# Fitting a nanobody to a DUF3016 protein

The starting design is a 113-residue nanobody (VHH) with no well-defined position on its target, a DUF3016 domain-containing protein from Thalassotalea euphylliae. Every structure and outcome here is a prediction, and no binding measurements are involved.

Target sequence, possibly a single domain: MKQTTSVVITALISSTLSFSSLASSSSALSPATNKVEINWTNAEHYRDLRSTTETKQATQRRFFKEMGEYLNHLSTQLPDGYKLALEVTQVDLAGRIRFVNGQQVRIVKDIDYPNMAFSYRLTAPNGQLIKAETAQVKGKRFLLGAQHQPHKLKPFAYEKKMIEAWFDKHIVPQI

Starting binder: EVQLVESGGGVVQPGGSLRLSCVASRITVSSINTAWYRQTPGNQRDWLATIHTDGRLNYADSVKGRFTVSRDNAKNTVYLQMNSLRPEDTALYYCRDLNNDYWGQGTLVTVSS

This is the structural model for those sequences.
């Protein structure tokens, strides 16, 4: 049998638990003490994770920090011993960078909804796998109700709202 | 659209008790997961407790043993009973429909001597 055995893939899953340093700035999240681990895989290929005012790498570092902190905040809902691990494979921020009068600006239209693709694993305190799925999360209605959320002006508010909605729908019912 | 209205906030001394109400309209509280949150100025909202459609209850460690969530289907209302209140419980309290992502307007709780 070729080295394509599923057992080898399982060992590679263990190496993902050591948490890829691709999101080196998110290493400040030290998942060893938290209920959530996030691996940002192949981030240089994310569809839209950049800004008009800093390097792509600087924007990615800020995003990983902000989203990591937000997911840790959401994880306070997880009872003791529960673990949630994400492997993020795609990020597309709300809006689109466009040229306006020779300058790049990010324009937010309703068709430019945020989206993320990731796989996740939720495990119970005894280590039993509760749920493992691949998700394509799309914040298609991200502008509805935005004016009722004063914190929408904070960094990455649309993406945070999108991930919270996913968490509430897919994780909360399992705990 | 769904509407949630919190009430029952007020000023109470440390060690006191207060019961918050979340009255829903255009949705039945037994058909949704309802959660309570609180927020202090300059901070994000902190989750406190959830009552699931099937009656399961989850509580944040900071309030476990002191706060109790209940539901009255006849009044279409979810309650948060807060006992042994502390100054750090001072906050704006929100209920939220987790299924449809609707928030109430909040009710203020102040715990001070």
């Amino acid at each position: 049998m070729k080295q394509t055995t599923s057992v080898v893939i399982t060992a590679l899953i263990s190496s993902t638990l050591s948490f890829s340093s691709l999101a080196s700035s998110s290493s400040a999240l030290s998942p060893a003490t938290n209920k959530v681990e996030i691996n940002w895989t192949n981030a240089e290929h994310y569809r839209d994770l950049r800004s008009t005012t800093e390097t792509k790498q600087a924007t990615q570092r800020r995003f990983f920090k902000e989203m990591g902190e937000y997911l840790n905040h959401l994880s306070t809902q997880l009872p003791d011993g529960y673990k949630l691990a994400l492997e993020v494979t795609q990020v597309d921020l709300a809006g689109r960078i466009r040229f306006v009068n020779g300058q790049q600006v990010r324009i937010v239209k309703d068709i430019d909804y945020p989206n993320m693709a990731f796989s996740y694993r939720l495990t119970a305190p005894n280590g039993q796998l509760i749920k493992a799925e691949t998700a394509q999360v799309k914040g298609k209605r991200f502008l509805l109700g935005a004016q009722h959320q004063p914190h929408k002006l904070k960094p990455f508010a649309y993406e945070k709202k999108m991930i919270e909605a996913w968490f509430d729908k897919h994780i909360v019912p399992q705990i | 659209e769904v509407q949630l209205v919190e009430s029952g906030g007020g000023v109470v001394q440390p060690g006191g008790s207060l019961r918050l109400s979340c009255v829903a309209s255009r949705i039945t509280v037994s058909s949704i997961n309802t959660a309570w949150y609180r927020q202090t100025p300059g901070n994000q909202r902190d989750w406190l407790a959830t009552i699931h459609t099937d009656g399961r209850l989850n509580y944040a460690d900071s309030v476990k043993g002191r706060f109790t969530v209940s539901r009255d289907n006849a009044k279409n209302t979810v309650y948060l009973q807060m006992n042994s209140l502390r100054p750090e419980d001072t906050a704006l309290y929100y209920c939220r429909d987790l299924n449809n992502d609707y928030w109430g307007q909040g009710t203020l709780v102040t715990v001070s001597s």

Residues are numbered sequentially along each chain, without an antibody numbering scheme. Each round makes a change to the binder's working design, the best version so far, and is compared with it.

## CDR3

### Round 1

Problem: Which way does predicted affinity move with L98V?

Solution: Sharply upward. The previously unsettled binder now has V98 resting against target D168, on a helix. Valine's shorter side chain probably fits where leucine is too bulky. V98 joins the working design.

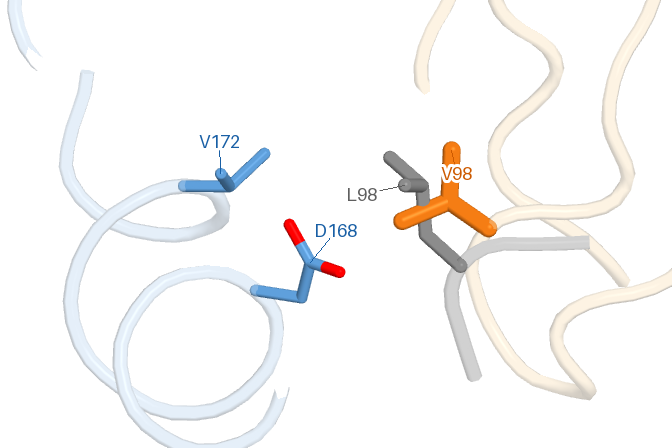
L98V near target D168 and V172, with the old side chain gray, the new one orange and target residues blue. Each close-up shows one of several predicted models, with close polar atoms joined by dashes; the text follows the consensus of the predictions, so the two can differ.

### Round 2

Problem: Is V98N predicted to be enhancing, neutral or detrimental?

Solution: Strongly detrimental. The contact with target D168 goes, along with any reliable pose. Asparagine is similar in size but polar, suggesting that this spot favors a nonpolar side chain. V98 stays.

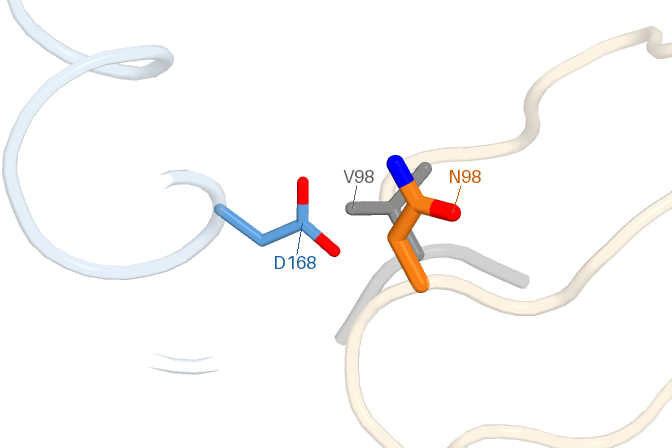
V98N beside target D168.

## CDR2

### Round 3

Problem: How does H52N stack up against the working design on predicted binding?

Solution: Far behind. Binder H52 lies against target V172, whereas the variant finds no clear placement. The smaller amide may cover valine less well than a flat ring does.

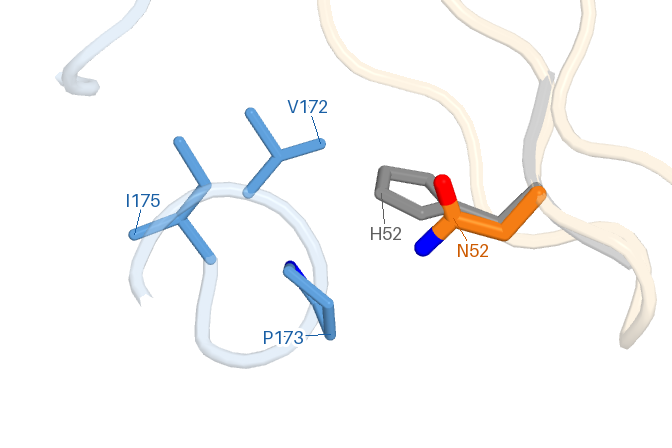
H52N overlaid on the earlier pose, near target V172, P173 and I175.

### Round 4

Problem: What is the predicted verdict on R56K?

Solution: Very detrimental. Binder R56 hydrogen-bonds to the backbone of target P173 and I175, at the chain's end. Lysine keeps the charge, yet the pose becomes uncertain, so arginine's broad, forked tip probably matters.

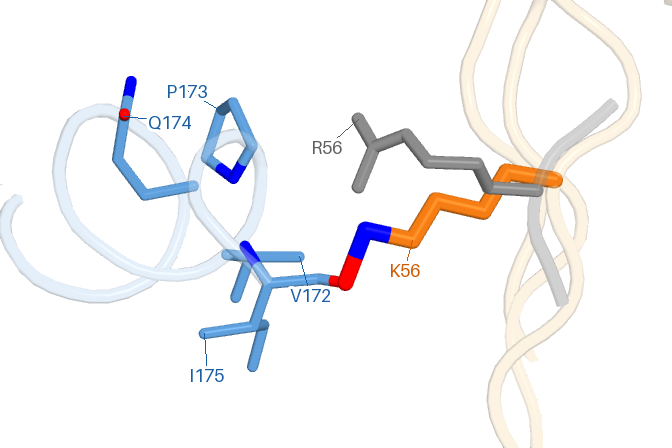
R56K beside target V172, P173, Q174 and I175.

### Round 5

Problem: Where does R56Y take predicted affinity?

Solution: Steeply downward, with no dependable pose. Tyrosine can donate a hydrogen bond, but its rigid ring and lone hydroxyl seem unable to reproduce arginine's hold on the target backbone.

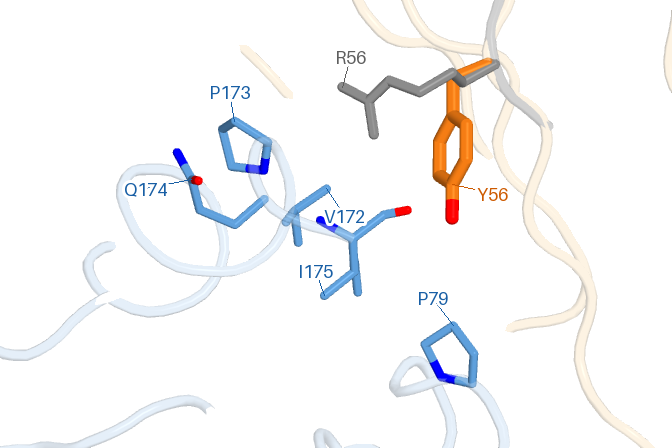
R56Y overlaid on the earlier pose, near target P79 and V172 through I175.

## The base of CDR3

### Round 6

Problem: How would you classify the predicted effect of R96S?

Solution: Strongly detrimental. Binder R96 forms salt bridges with target E164 and D168, despite sitting near the positive target K161. The serine variant fails to settle, plausibly because it has neither the charge nor the reach for those acids.

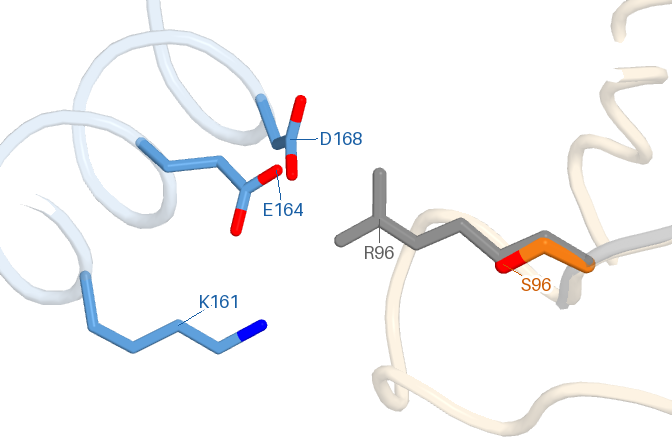
R96S overlaid on the earlier pose, near target K161, E164 and D168.

## CDR1 and CDR2

### Round 7

Problem: How does H52T compare with the working design on predicted binding?

Solution: It trails badly, and its placement is unclear. Threonine offers a methyl group but may be too short to replace histidine against target V172.

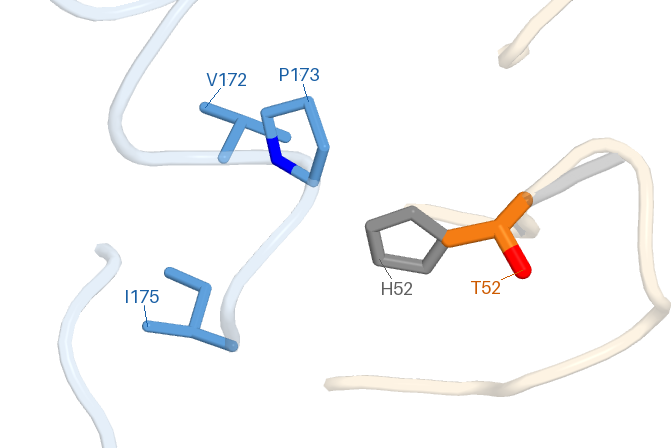
H52T overlaid on the earlier pose, near target V172, P173 and I175.

### Round 8

Problem: What is the computed verdict on N33H?

Solution: Beneficial. In CDR1, N33 only grazes target V172, and H33 brushes target P173 instead. A ring may suit proline's surface, though so light a contact hardly explains the gain. H33 is carried forward.

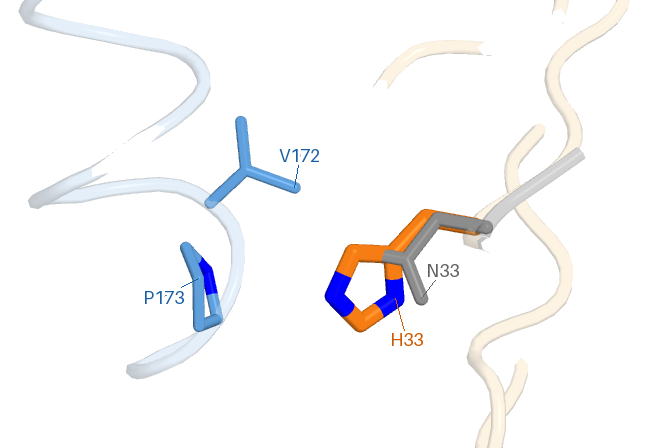
N33H beside target V172 and P173.

### Round 9

Problem: Which direction does predicted affinity take with H52F?

Solution: Far downward. Phenylalanine looks a natural partner for target V172, yet the pose is no longer reliable. A ring alone is not enough, so histidine's particular size or polarity may count.

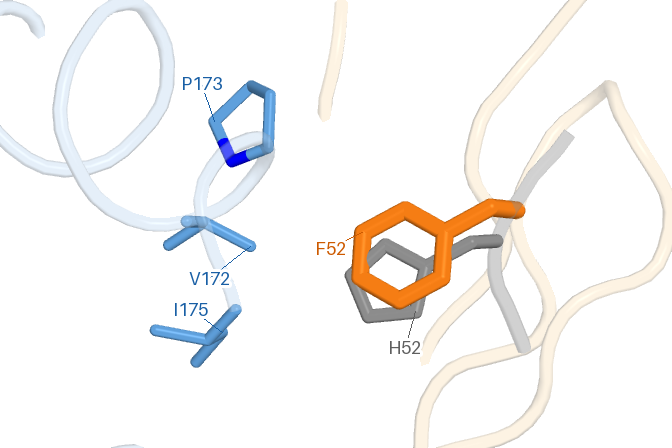
H52F beside target V172, P173 and I175.

### Round 10

Problem: Is T50N expected to enhance binding, harm it or do neither?

Solution: It is predicted to harm it greatly. Binder T50 just brushes target Q77, and N50 makes no consistent target contact. Losing that faint touch does not account for such a drop.

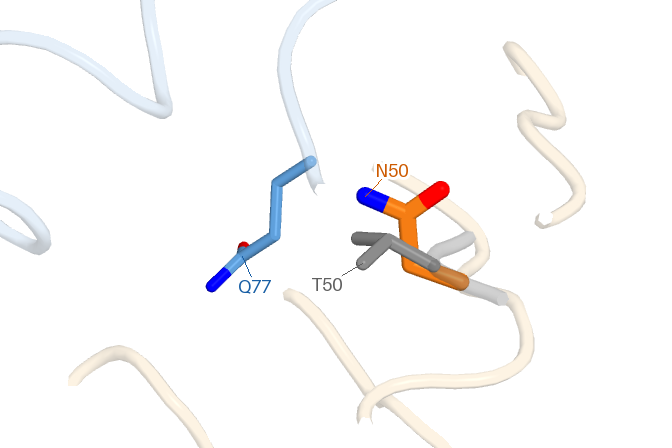
T50N beside target Q77.

### Round 11

Problem: Where does T50V stand against the working design on predicted binding?

Solution: Far behind, without a settled pose. Valine mimics threonine's shape but lacks its hydroxyl. Given the asparagine result, both features may matter, perhaps by supporting the binder's own structure, since contact with target Q77 is so light.

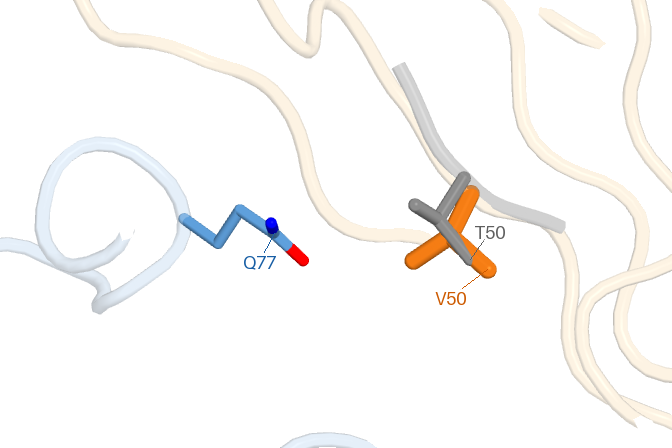
T50V beside target Q77.

## CDR3 revisited

### Round 12

Problem: With H33 in place, what is the predicted verdict on V98L?

Solution: Heavily detrimental. The binder shifts, and residue 98 leaves target D168 for target F99 and Q104. Binder N58 loses its hydrogen bond to the backbone of target I175. Like-charge pairings also disappear (binder D61 with target D80, binder R96 with target K161), but that relief does not compensate. Leucine again seems too large for valine's spot.

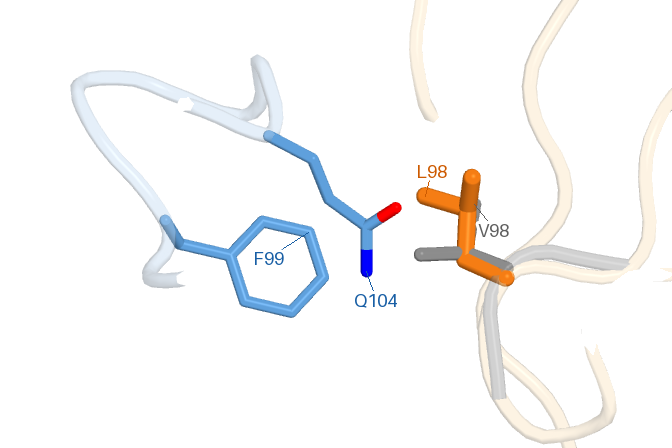
V98L near target F99 and Q104, with the old binder overlaid on the new pose.

## CDR2 and the target's C-terminus

### Round 13

Problem: Which way does R56G move modelled affinity?

Solution: Sharply downward. Glycine has no side chain to reach the backbone of target P173 and I175, and the binder has no clear resting place. Added loop flexibility could also hurt.

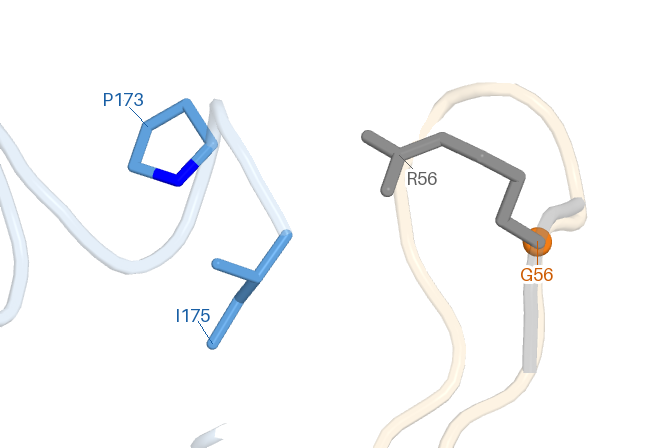
R56G overlaid on the earlier pose, near target P173 and I175.

### Round 14

Problem: Is the modelled effect of R56F enhancing, neutral or detrimental?

Solution: Severely detrimental, and the pose is uncertain. Target P173 and I175 have nonpolar side chains, but arginine engages their backbone, to which a phenyl ring cannot donate hydrogen bonds.

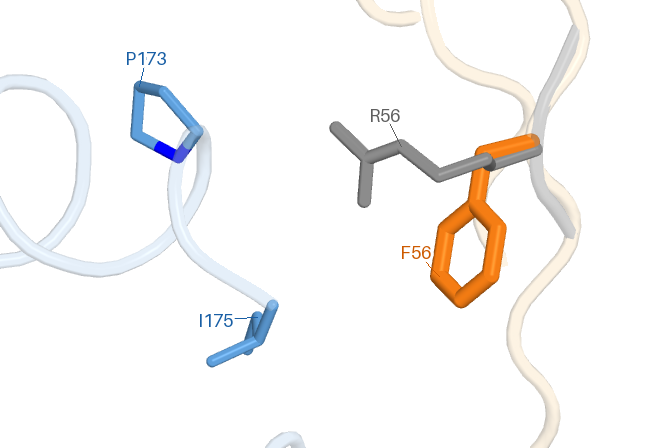
R56F overlaid on the earlier pose, near target P173 and I175.

### Round 15

Problem: With H33 present, how does R56K stack up on predicted binding?

Solution: Far behind the working design. This time the binder adopts a shifted pose, with K56 touching target I175 and hydrogen-bonding to its backbone. The bond to target P173 is gone, suggesting that lysine cannot span what arginine does.

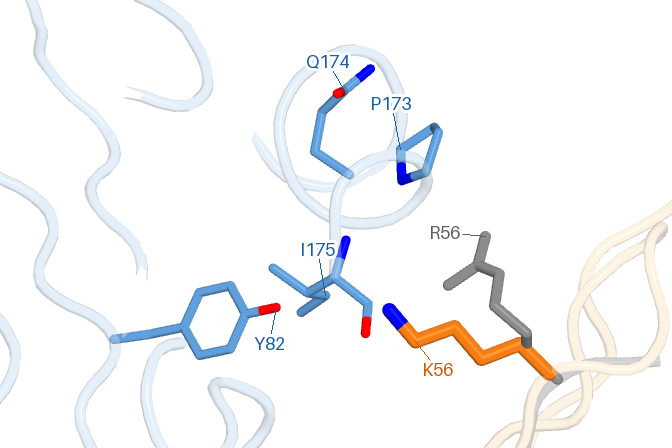
R56K beside target Y82, P173, Q174 and I175.

## CDR3 and the charged helix

### Round 16

Problem: What is the modelled verdict on R96K?

Solution: Beneficial. K96 keeps the salt bridges to target E164 and D168 without arginine's close approach to target K161. Elsewhere, binder Y37 gains a hydrogen bond to target Q77 and binder V98 reaches target V172, although binder D101 comes near the like-charged target D168. Less repulsion at position 96 and a snugger fit probably outweigh that cost. K96 enters the working design.

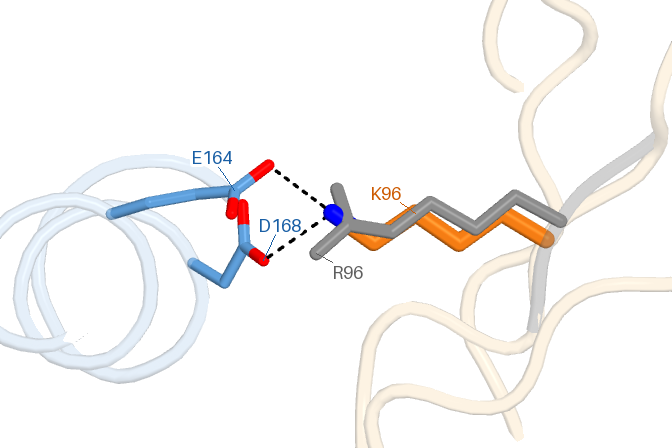
R96K beside target E164 and D168.

### Round 17

Problem: Where does predicted affinity go with K96N?

Solution: Steeply downward. The salt bridges to target E164 and D168 vanish along with a dependable pose. As with serine, a short, neutral side chain appears inadequate, and K96 stays.

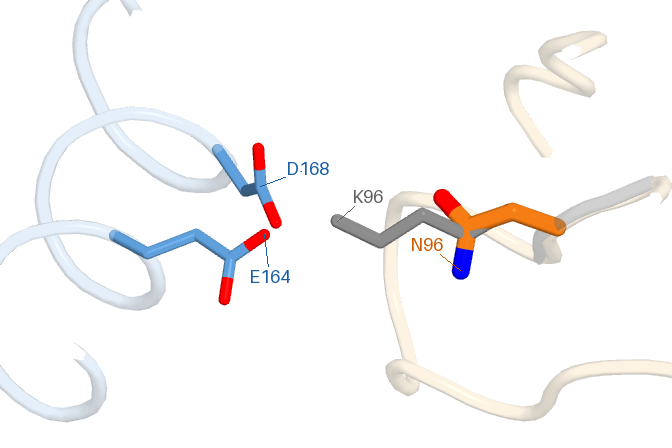
K96N overlaid on the earlier pose, near target E164 and D168.

## The whole interface

The best design is L98V + N33H + R96K. It has a confidently modelled interface and is predicted to bind far better than the starting design.

Final binder: EVQLVESGGGVVQPGGSLRLSCVASRITVSSIHTAWYRQTPGNQRDWLATIHTDGRLNYADSVKGRFTVSRDNAKNTVYLQMNSLRPEDTALYYCKDVNNDYWGQGTLVTVSS

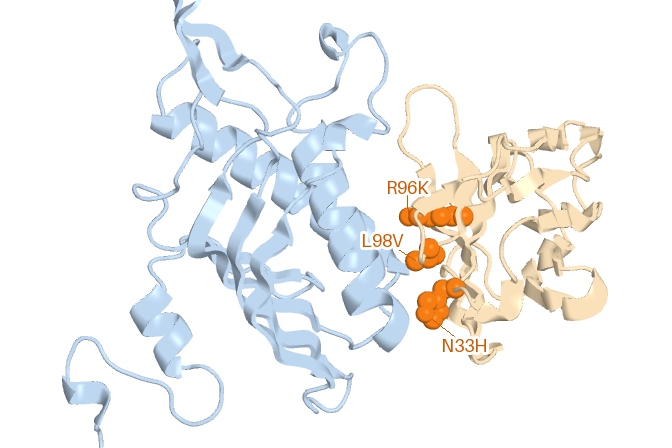
The final complex, with the target pale blue, the binder pale orange and side chains that differ from the start as orange spheres.

## What this target wants

Along the target's charged helix, the predictions favor a long, positive side chain at binder position 96 to meet target E164 and D168. Lysine is preferred to arginine, which sits close to target K161. Binder position 98 calls for compact, nonpolar valine against target D168 and V172.

At the target's C-terminus, they favor binder R56 for hydrogen bonds to the backbone of target P173 and I175. Histidine suits binder position 52, against target V172, and position 33, which rests on target P173 in the final model. Binder T50 is worth keeping, though its role is unclear.

Other contacts were never varied directly. In the binder's framework, Y37 hydrogen-bonds to target Q77, W47 lies against target T76 and Q77, and Q44 and the backbone of R45 hydrogen-bond to target H73. Binder N58 bonds to the backbone of target I175, and binder D101 forms a salt bridge with target K161. Like charges remain between binder D61 and target D80, and between binder D101 and target D168.

The predictions argue against short, neutral residues at binder position 96, leucine or asparagine at 98, and every replacement tried at 50, 52 and 56. Even a similar side chain needs checking in place: swapping arginine for lysine is predicted to help at 96 and to cost heavily at 56.